Nanobody design against a helix-turn-helix regulator

The target is a helix-turn-helix transcriptional regulator from Microbacteriaceae: MMNQTSTKGHMMDDLLTIDEVCATFGFNRQRLAKMRWLGGDATPPFLKLSRTDIRYARADVLAWLDSRRMTSTVAAA

The starting nanobody, numbered sequentially along its chain: QVQLQESGGGLVQAGGSLRLSCAASGNTFSINTMGWYRQAPGKEREFVAAIIRSGSTYYADSVKGRFTISRDNAKNTVYLQMNSLKPEDTAVYYCASGGPKYWGQGTQVTVSS

Modelled complex:
């Protein structure tokens, strides 16, 4: 059991920087930037607080990852 | 698909208050983080406020202490309480969900001196 767990969301429920998202979820920084450029369902939701300040809510990234698993294991209509 | 419907804009005197509302429908995933942006004539759309699922809130420096974002999760509705309004707050205000993936049509806020 990976060090959970059921409490992970409460520990990091604020906005994450790009580097924190990469470190936490294993994203490549350049790939994440491409995902944002593509937009839509290609990217976890993000907030552009300024031209140079992009943040992700931890819960939004987790939900987006869950939606990708649902899509890849259950055919979307 | 997420639909966003803003309301509550209008004309108000400087020092006054307005409350904007944004009703969100559709995919609940895309309402986990909600935000407000604004665009004044000749300027880029800029961040105003955001509220994440946990209830934590974030504000642009120019509106801190004057604006309050809140949400009613049962109604899938986000509010922006704007107090101590200034002429420089004049803009079209947009509700946004899922980062800026989904946008409303915008509501005009005009603050007269």

All structures and outcomes here are computed predictions, and none has been tested by experiment.

1. What does Y102H do in the binder's CDR3, where the tyrosine has no lasting contact with the target? It is predicted to be tolerated, and the starting design stays the parent sequence. The histidine makes no lasting contact either. Binder K101 loses its hold on target G40 and D41, and the contacts do not explain why this costs nothing overall.

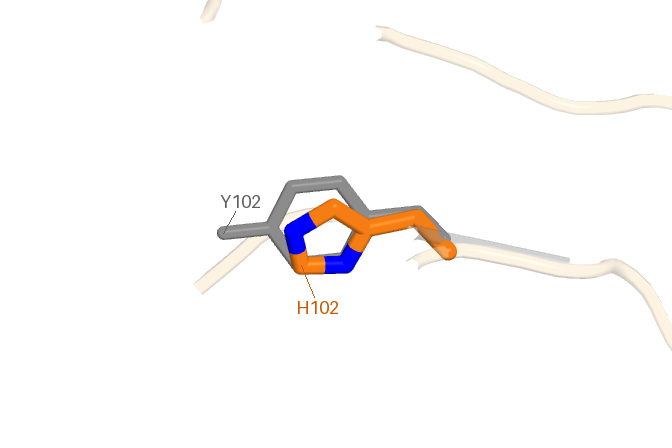
Y102H, with the old binder overlaid on the new pose, has the old side chain in gray and the new in orange, with no target residue (blue in these close-ups) near enough to draw. Only one of the repeated predictions is pictured each time, with dashes for its possible hydrogen bonds; some don't hold up in repeat predictions, and the text doesn't count them.

2. Binder I52, in CDR2, lies against target D14 and A57, while K101 touches target G40 and forms a salt bridge with D41. How does I52L/K101R fare? Predicted binding is about unchanged, so the parent sequence stays. Both mutations conserve side-chain chemistry, but the variant cannot be placed reliably on the target.

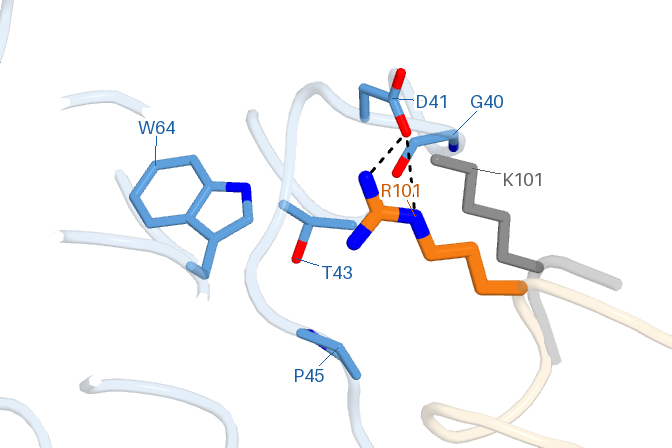
K101R is shown with target G40, D41, T43, P45 and W64.

3. In CDR1, binder N32 only grazes target D60 and A63, so what follows from N32D? The mutation is predicted to be neutral and is not kept. An acid near D60 might be expected to repel it, but the modelled pose is too uncertain to tell.

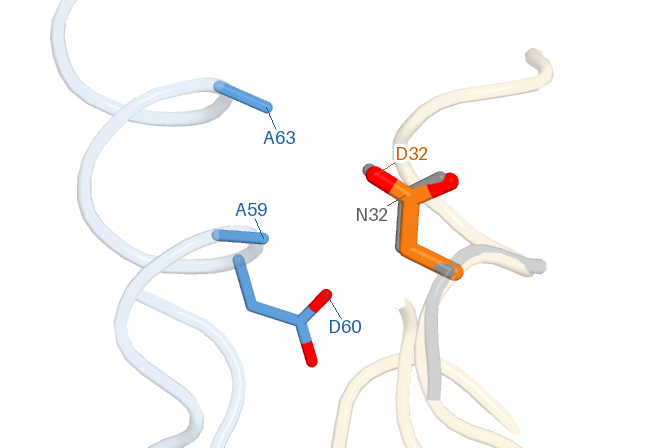
N32D, overlaid on the earlier pose, is shown with target A59, D60 and A63.

4. What about F29T/Y58K/G98W? Binder F29 rests on target A63, Y58 lies against target L15 and hydrogen-bonds to its backbone, and G98 skims target P45 and F46. The trio is predicted to weaken binding and is dropped. No dependable pose emerges, and either the two lost aromatic rings or the added bulk at 98 could be responsible.

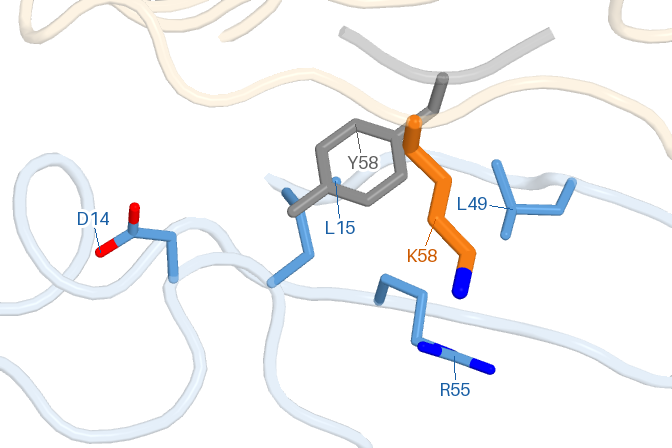
Y58K is shown with target D14, L15, L49 and R55.

5. Binder I52 still contacts target D14 and A57, K101 contacts G40 and D41, and P100 just brushes target F46. What comes of I52L/P100M/K101R? It is predicted to strengthen binding greatly and becomes the parent sequence. M100 lies along target F46, L47 and K48 and takes over from binder G99 a backbone hydrogen bond with F46. Binder L52 meets target L15 and A57, R101 keeps the lysine's contacts, and N32 now touches and hydrogen-bonds to target D60.

Since trial 2 had the other two mutations, P100M makes the difference in this background. Methionine probably helps by offering a long nonpolar side chain and a backbone NH, both of which proline lacks.

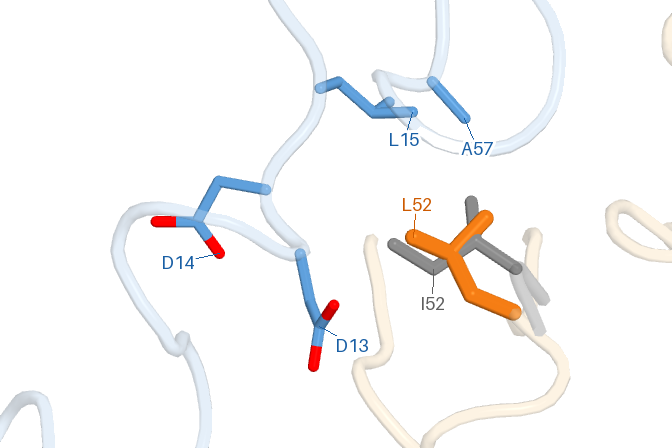
I52L is shown with target D13, D14, L15 and A57.

6. Suppose the charges move, with Y58R/R101L, where binder Y58 touches target L15 and R101 pairs with target D41 beside G40? The pair is predicted to be damaging and is discarded. R58 still touches L15, but L101 holds nothing steadily, and the pose shifts. Binder M100 loses target L47 and cedes the F46 backbone bond to G99, while a backbone bond from binder T33 to target D60 replaces the N32 bond. The missing salt bridge may contribute, though it is not tested alone.

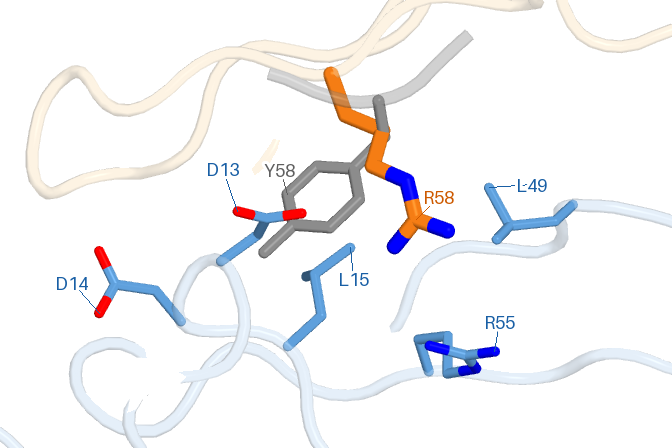
Y58R is shown with target D13, D14, L15, L49 and R55.

7. Binder T33 sits against target L47 and hydrogen-bonds to D60, and L52 touches target L15 and A57. What is the effect of T33N/L52F? Binding is predicted to weaken sharply, and the parent sequence stands. In a different pose, F52 reaches target L15, L47, A57 and D60, while N33 only skims P45, F46 and D60. The larger ring may displace position 33 from L47, or asparagine may suit that leucine poorly.

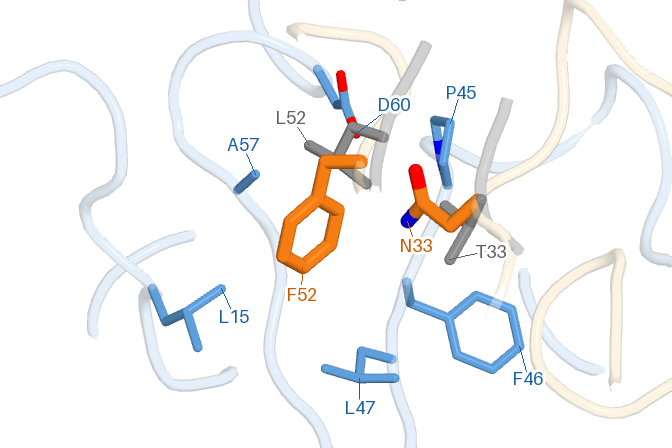
T33N/L52F, with the old binder overlaid on the new pose, is shown with target L15, P45, F46, L47, A57 and D60.

8. How does the complex respond to S54E/G99E, given that binder S54 has no lasting contact and G99 lightly touches target P45, F46 and L47? These mutations are predicted to be severely damaging and are set aside. The pose becomes unreliable. Glutamate at 99 could crowd a nonpolar patch, and the added negative charge may be unwelcome at a site rich in aspartates.

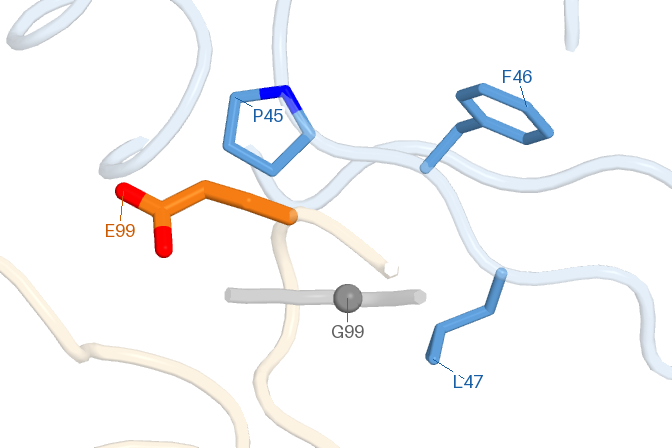
G99E, overlaid on the earlier pose, is shown with target P45, F46 and L47.

9. And A50D/S54P in CDR2, where binder A50 grazes target L47 and S54 is free of steady contacts? This is predicted to weaken binding greatly, so it is not carried forward. The variant has no trustworthy pose. Burying an acid beside a leucine would be costly, and proline could distort the loop, but the trial cannot separate these explanations.

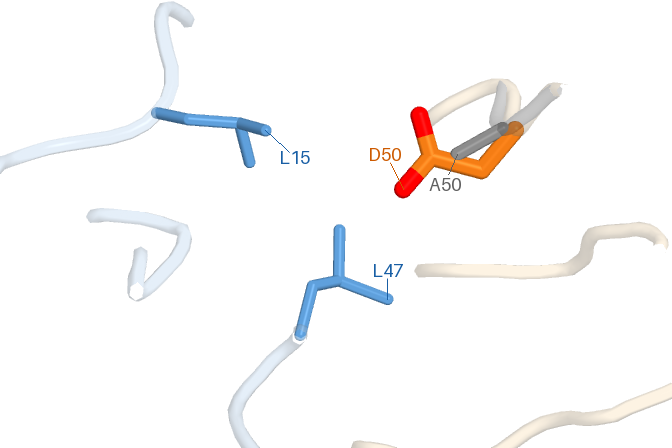
A50D, overlaid on the earlier pose, is shown with target L15 and L47.

10. Binder M100 spans target F46 to K48, with its backbone bond to F46, and R101 engages target G40 and D41. Where does M100D/R101K lead? It is predicted to weaken binding and is rejected. As the pose shifts, D100 retains only a contact with F46, without the bond, K101 keeps only the salt bridge, and binder L52 gains target D13. A short, charged aspartate probably cannot cover the surface that methionine does.

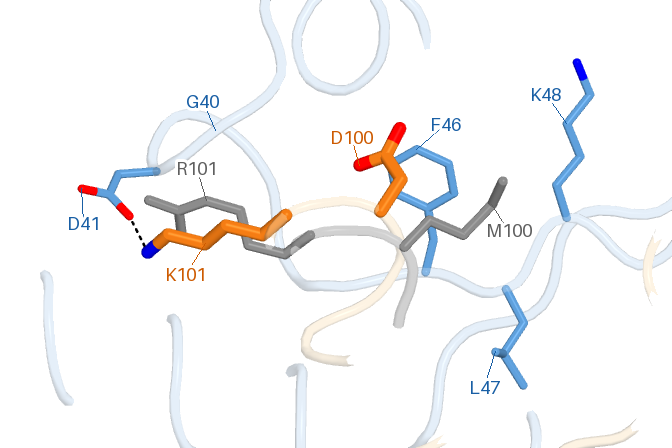
M100D/R101K is shown with target G40, D41, F46, L47 and K48.

11. What happens with T33Y alone, at the binder threonine that touches target L47 and bonds to D60? The mutation is predicted to be highly damaging, leaving the parent sequence in place. No convincing pose is found. Tyrosine is likely too large for the space, and together with trial 7 this suggests that the position prefers a compact residue.

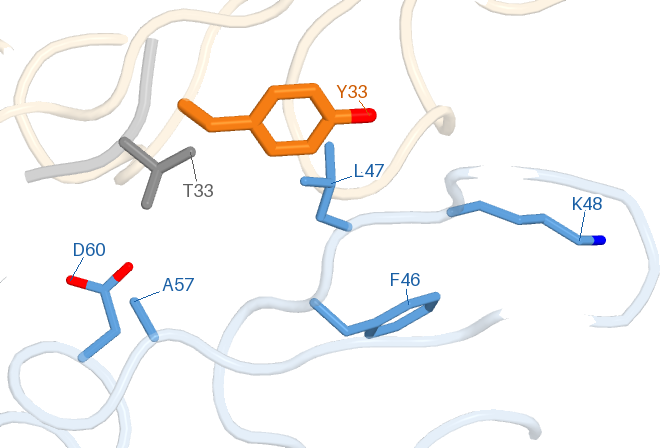
T33Y is shown with target F46, L47, K48, A57 and D60.

12. Binder S54 makes no steady contact, and S56 now only brushes target D14. What does S54R/S56K bring? It is predicted to be advantageous and becomes the parent sequence. R54 lies against target D13 and K56 grazes D13 and D14, while binder L52 lets go of target A57. No new salt bridge appears, so a general attraction to this acidic loop is a plausible reason, with neither mutation credited alone.

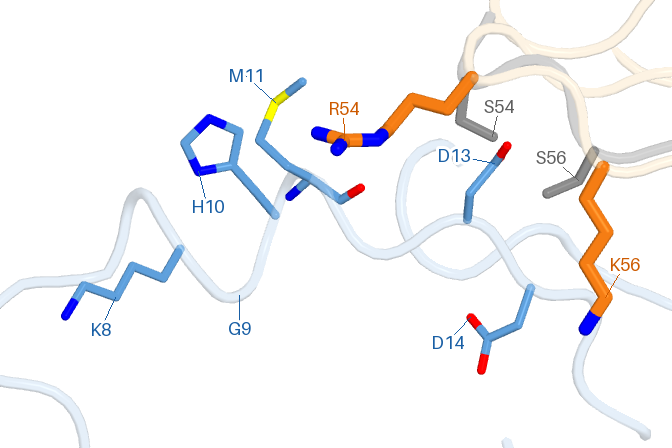
S54R/S56K is shown with target K8, G9, H10, M11, D13 and D14.

13. How about K56G/G98T/R101K, when binder K56 skims target D13 and D14, G98 skims P45, and R101 holds G40 and D41? The combination is predicted to weaken binding and is dropped. T98 gains target P45 and D60, but G56 has no steady partner and K101 keeps only its salt bridge. The pose shifts, separating binder N32 from target D60 and breaking the backbone bond between M100 and target F46. Those losses may outweigh the new contacts.

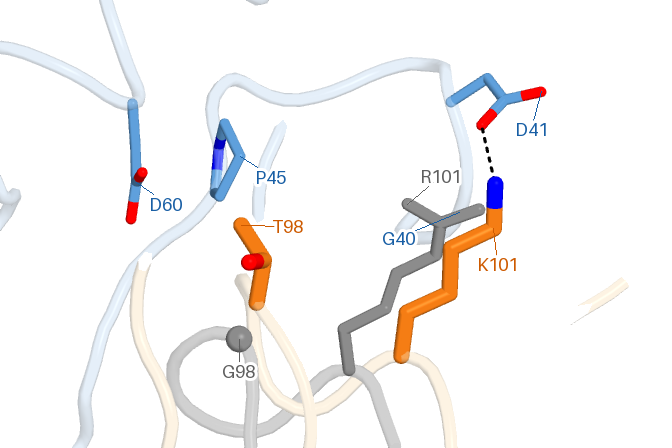
G98T/R101K is shown with target G40, D41, P45 and D60.

14. Binder G98 has only a faint contact with target P45, so what does G98N do by itself? It is predicted to strengthen binding substantially, giving a new parent sequence. N98 settles against P45. That modest contact hardly explains so large a gain, and it may be that replacing a flexible glycine also steadies CDR3.

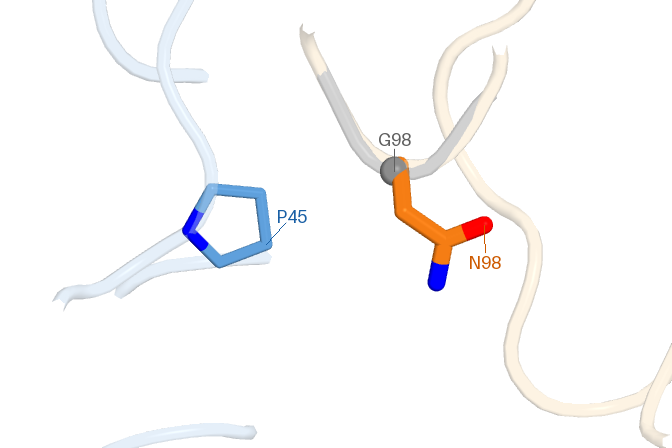
G98N is shown with target P45.

15. What results from Y58F/G99D, where binder Y58 touches target L15 and bonds to its backbone, and G99 grazes target P45, F46 and L47? The pair is predicted to be very damaging and is not retained. The pose is too uncertain to read. Phenylalanine lacks tyrosine's hydrogen-bonding hydroxyl, and aspartate puts a charge by nonpolar residues, as glutamate did in trial 8; either could matter.

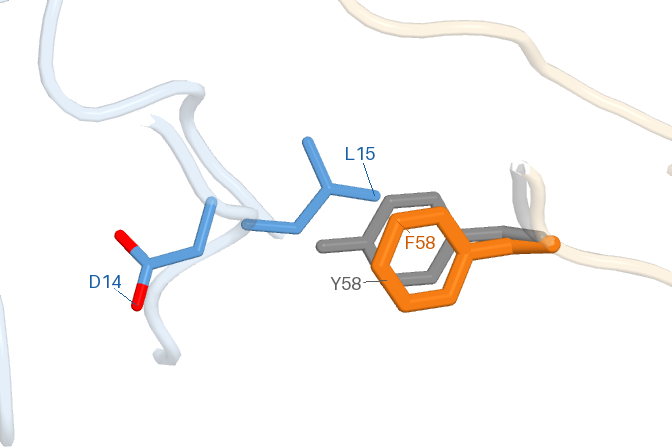
Y58F, overlaid on the earlier pose, is shown with target D14 and L15.

16. With binder T33 against target L47 and N98 against P45, what is the effect of the more hydrophobic T33V/N98M? Binding is predicted to weaken, so the parent sequence is kept. V33 touches target L47 and A57, M98 still touches P45, and binder N32 gains target A59, but M100 loses its close fit against target F46. That loss may matter, though the contacts give no clear explanation.

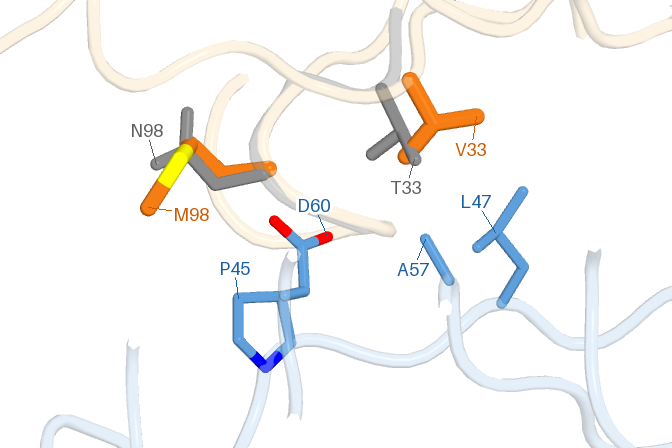
T33V/N98M is shown with target P45, L47, A57 and D60.

17. Binder G99 lightly touches target P45, F46 and L47, and R101 contacts G40 and pairs with D41. How does G99P/R101Y turn out? It is predicted to weaken binding drastically and is discarded. P99 presses against all three of its neighbours, and binder T33 regains a hydrogen bond to target D60. However, Y101 keeps only G40, and M100 loses its backbone bond to target F46. Proline may bend the loop out of register, while tyrosine cannot form the salt bridge.

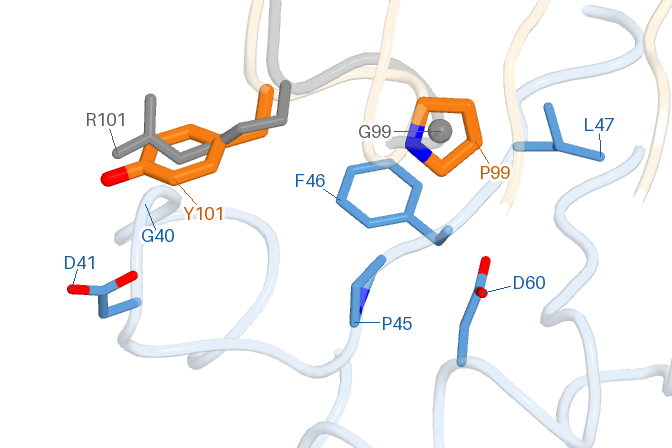
G99P/R101Y is shown with target G40, D41, P45, F46, L47 and D60.

The best design is that of trial 14, which carries I52L/S54R/S56K/G98N/P100M/K101R and is predicted, with a confidently modelled interface, to bind far better than the start: QVQLQESGGGLVQAGGSLRLSCAASGNTFSINTMGWYRQAPGKEREFVAAILRRGKTYYADSVKGRFTISRDNAKNTVYLQMNSLKPEDTAVYYCASNGMRYWGQGTQVTVSS

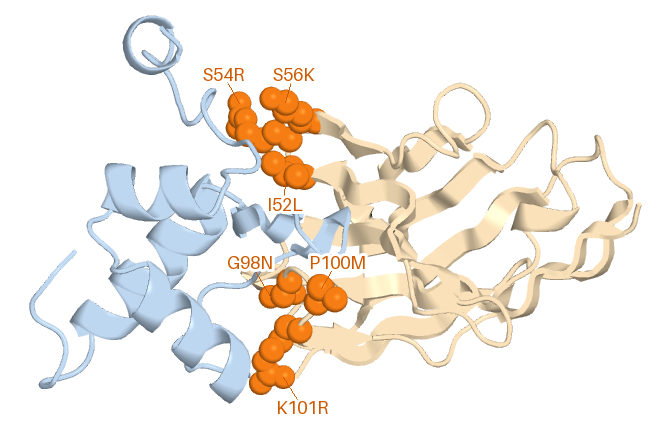
The final complex has the target in pale blue, the binder in pale orange and the side chains that differ from the start as orange spheres.

What does this target want from a binder? The predictions favor a CDR3 fitted along target P45 to K48, with asparagine at binder 98, glycine at 99 and methionine at 100, backbone-bonded to target F46. They favor arginine at 101 for target G40 and D41. Around this core, compact binder T33 meets target L47, framework F47 meets target L49, and Y58 supplies a ring and a hydrogen bond for target L15. Binder L52 lies against target D13 and D14, and N32 bonds to D13 while touching D60. Basic residues at binder 54 and 56 are favored as a pair, although neither holds a steady contact in the final model.

The clearest thing to avoid is a bulky residue such as tyrosine at binder 33. The predictions also disfavor acids at 50, 99 or 100, proline at 99, and replacing Y58 or the positive charge at 101, though these were all tried alongside other mutations. Added contacts count for little in these models when the backbone bond to target F46 is lost.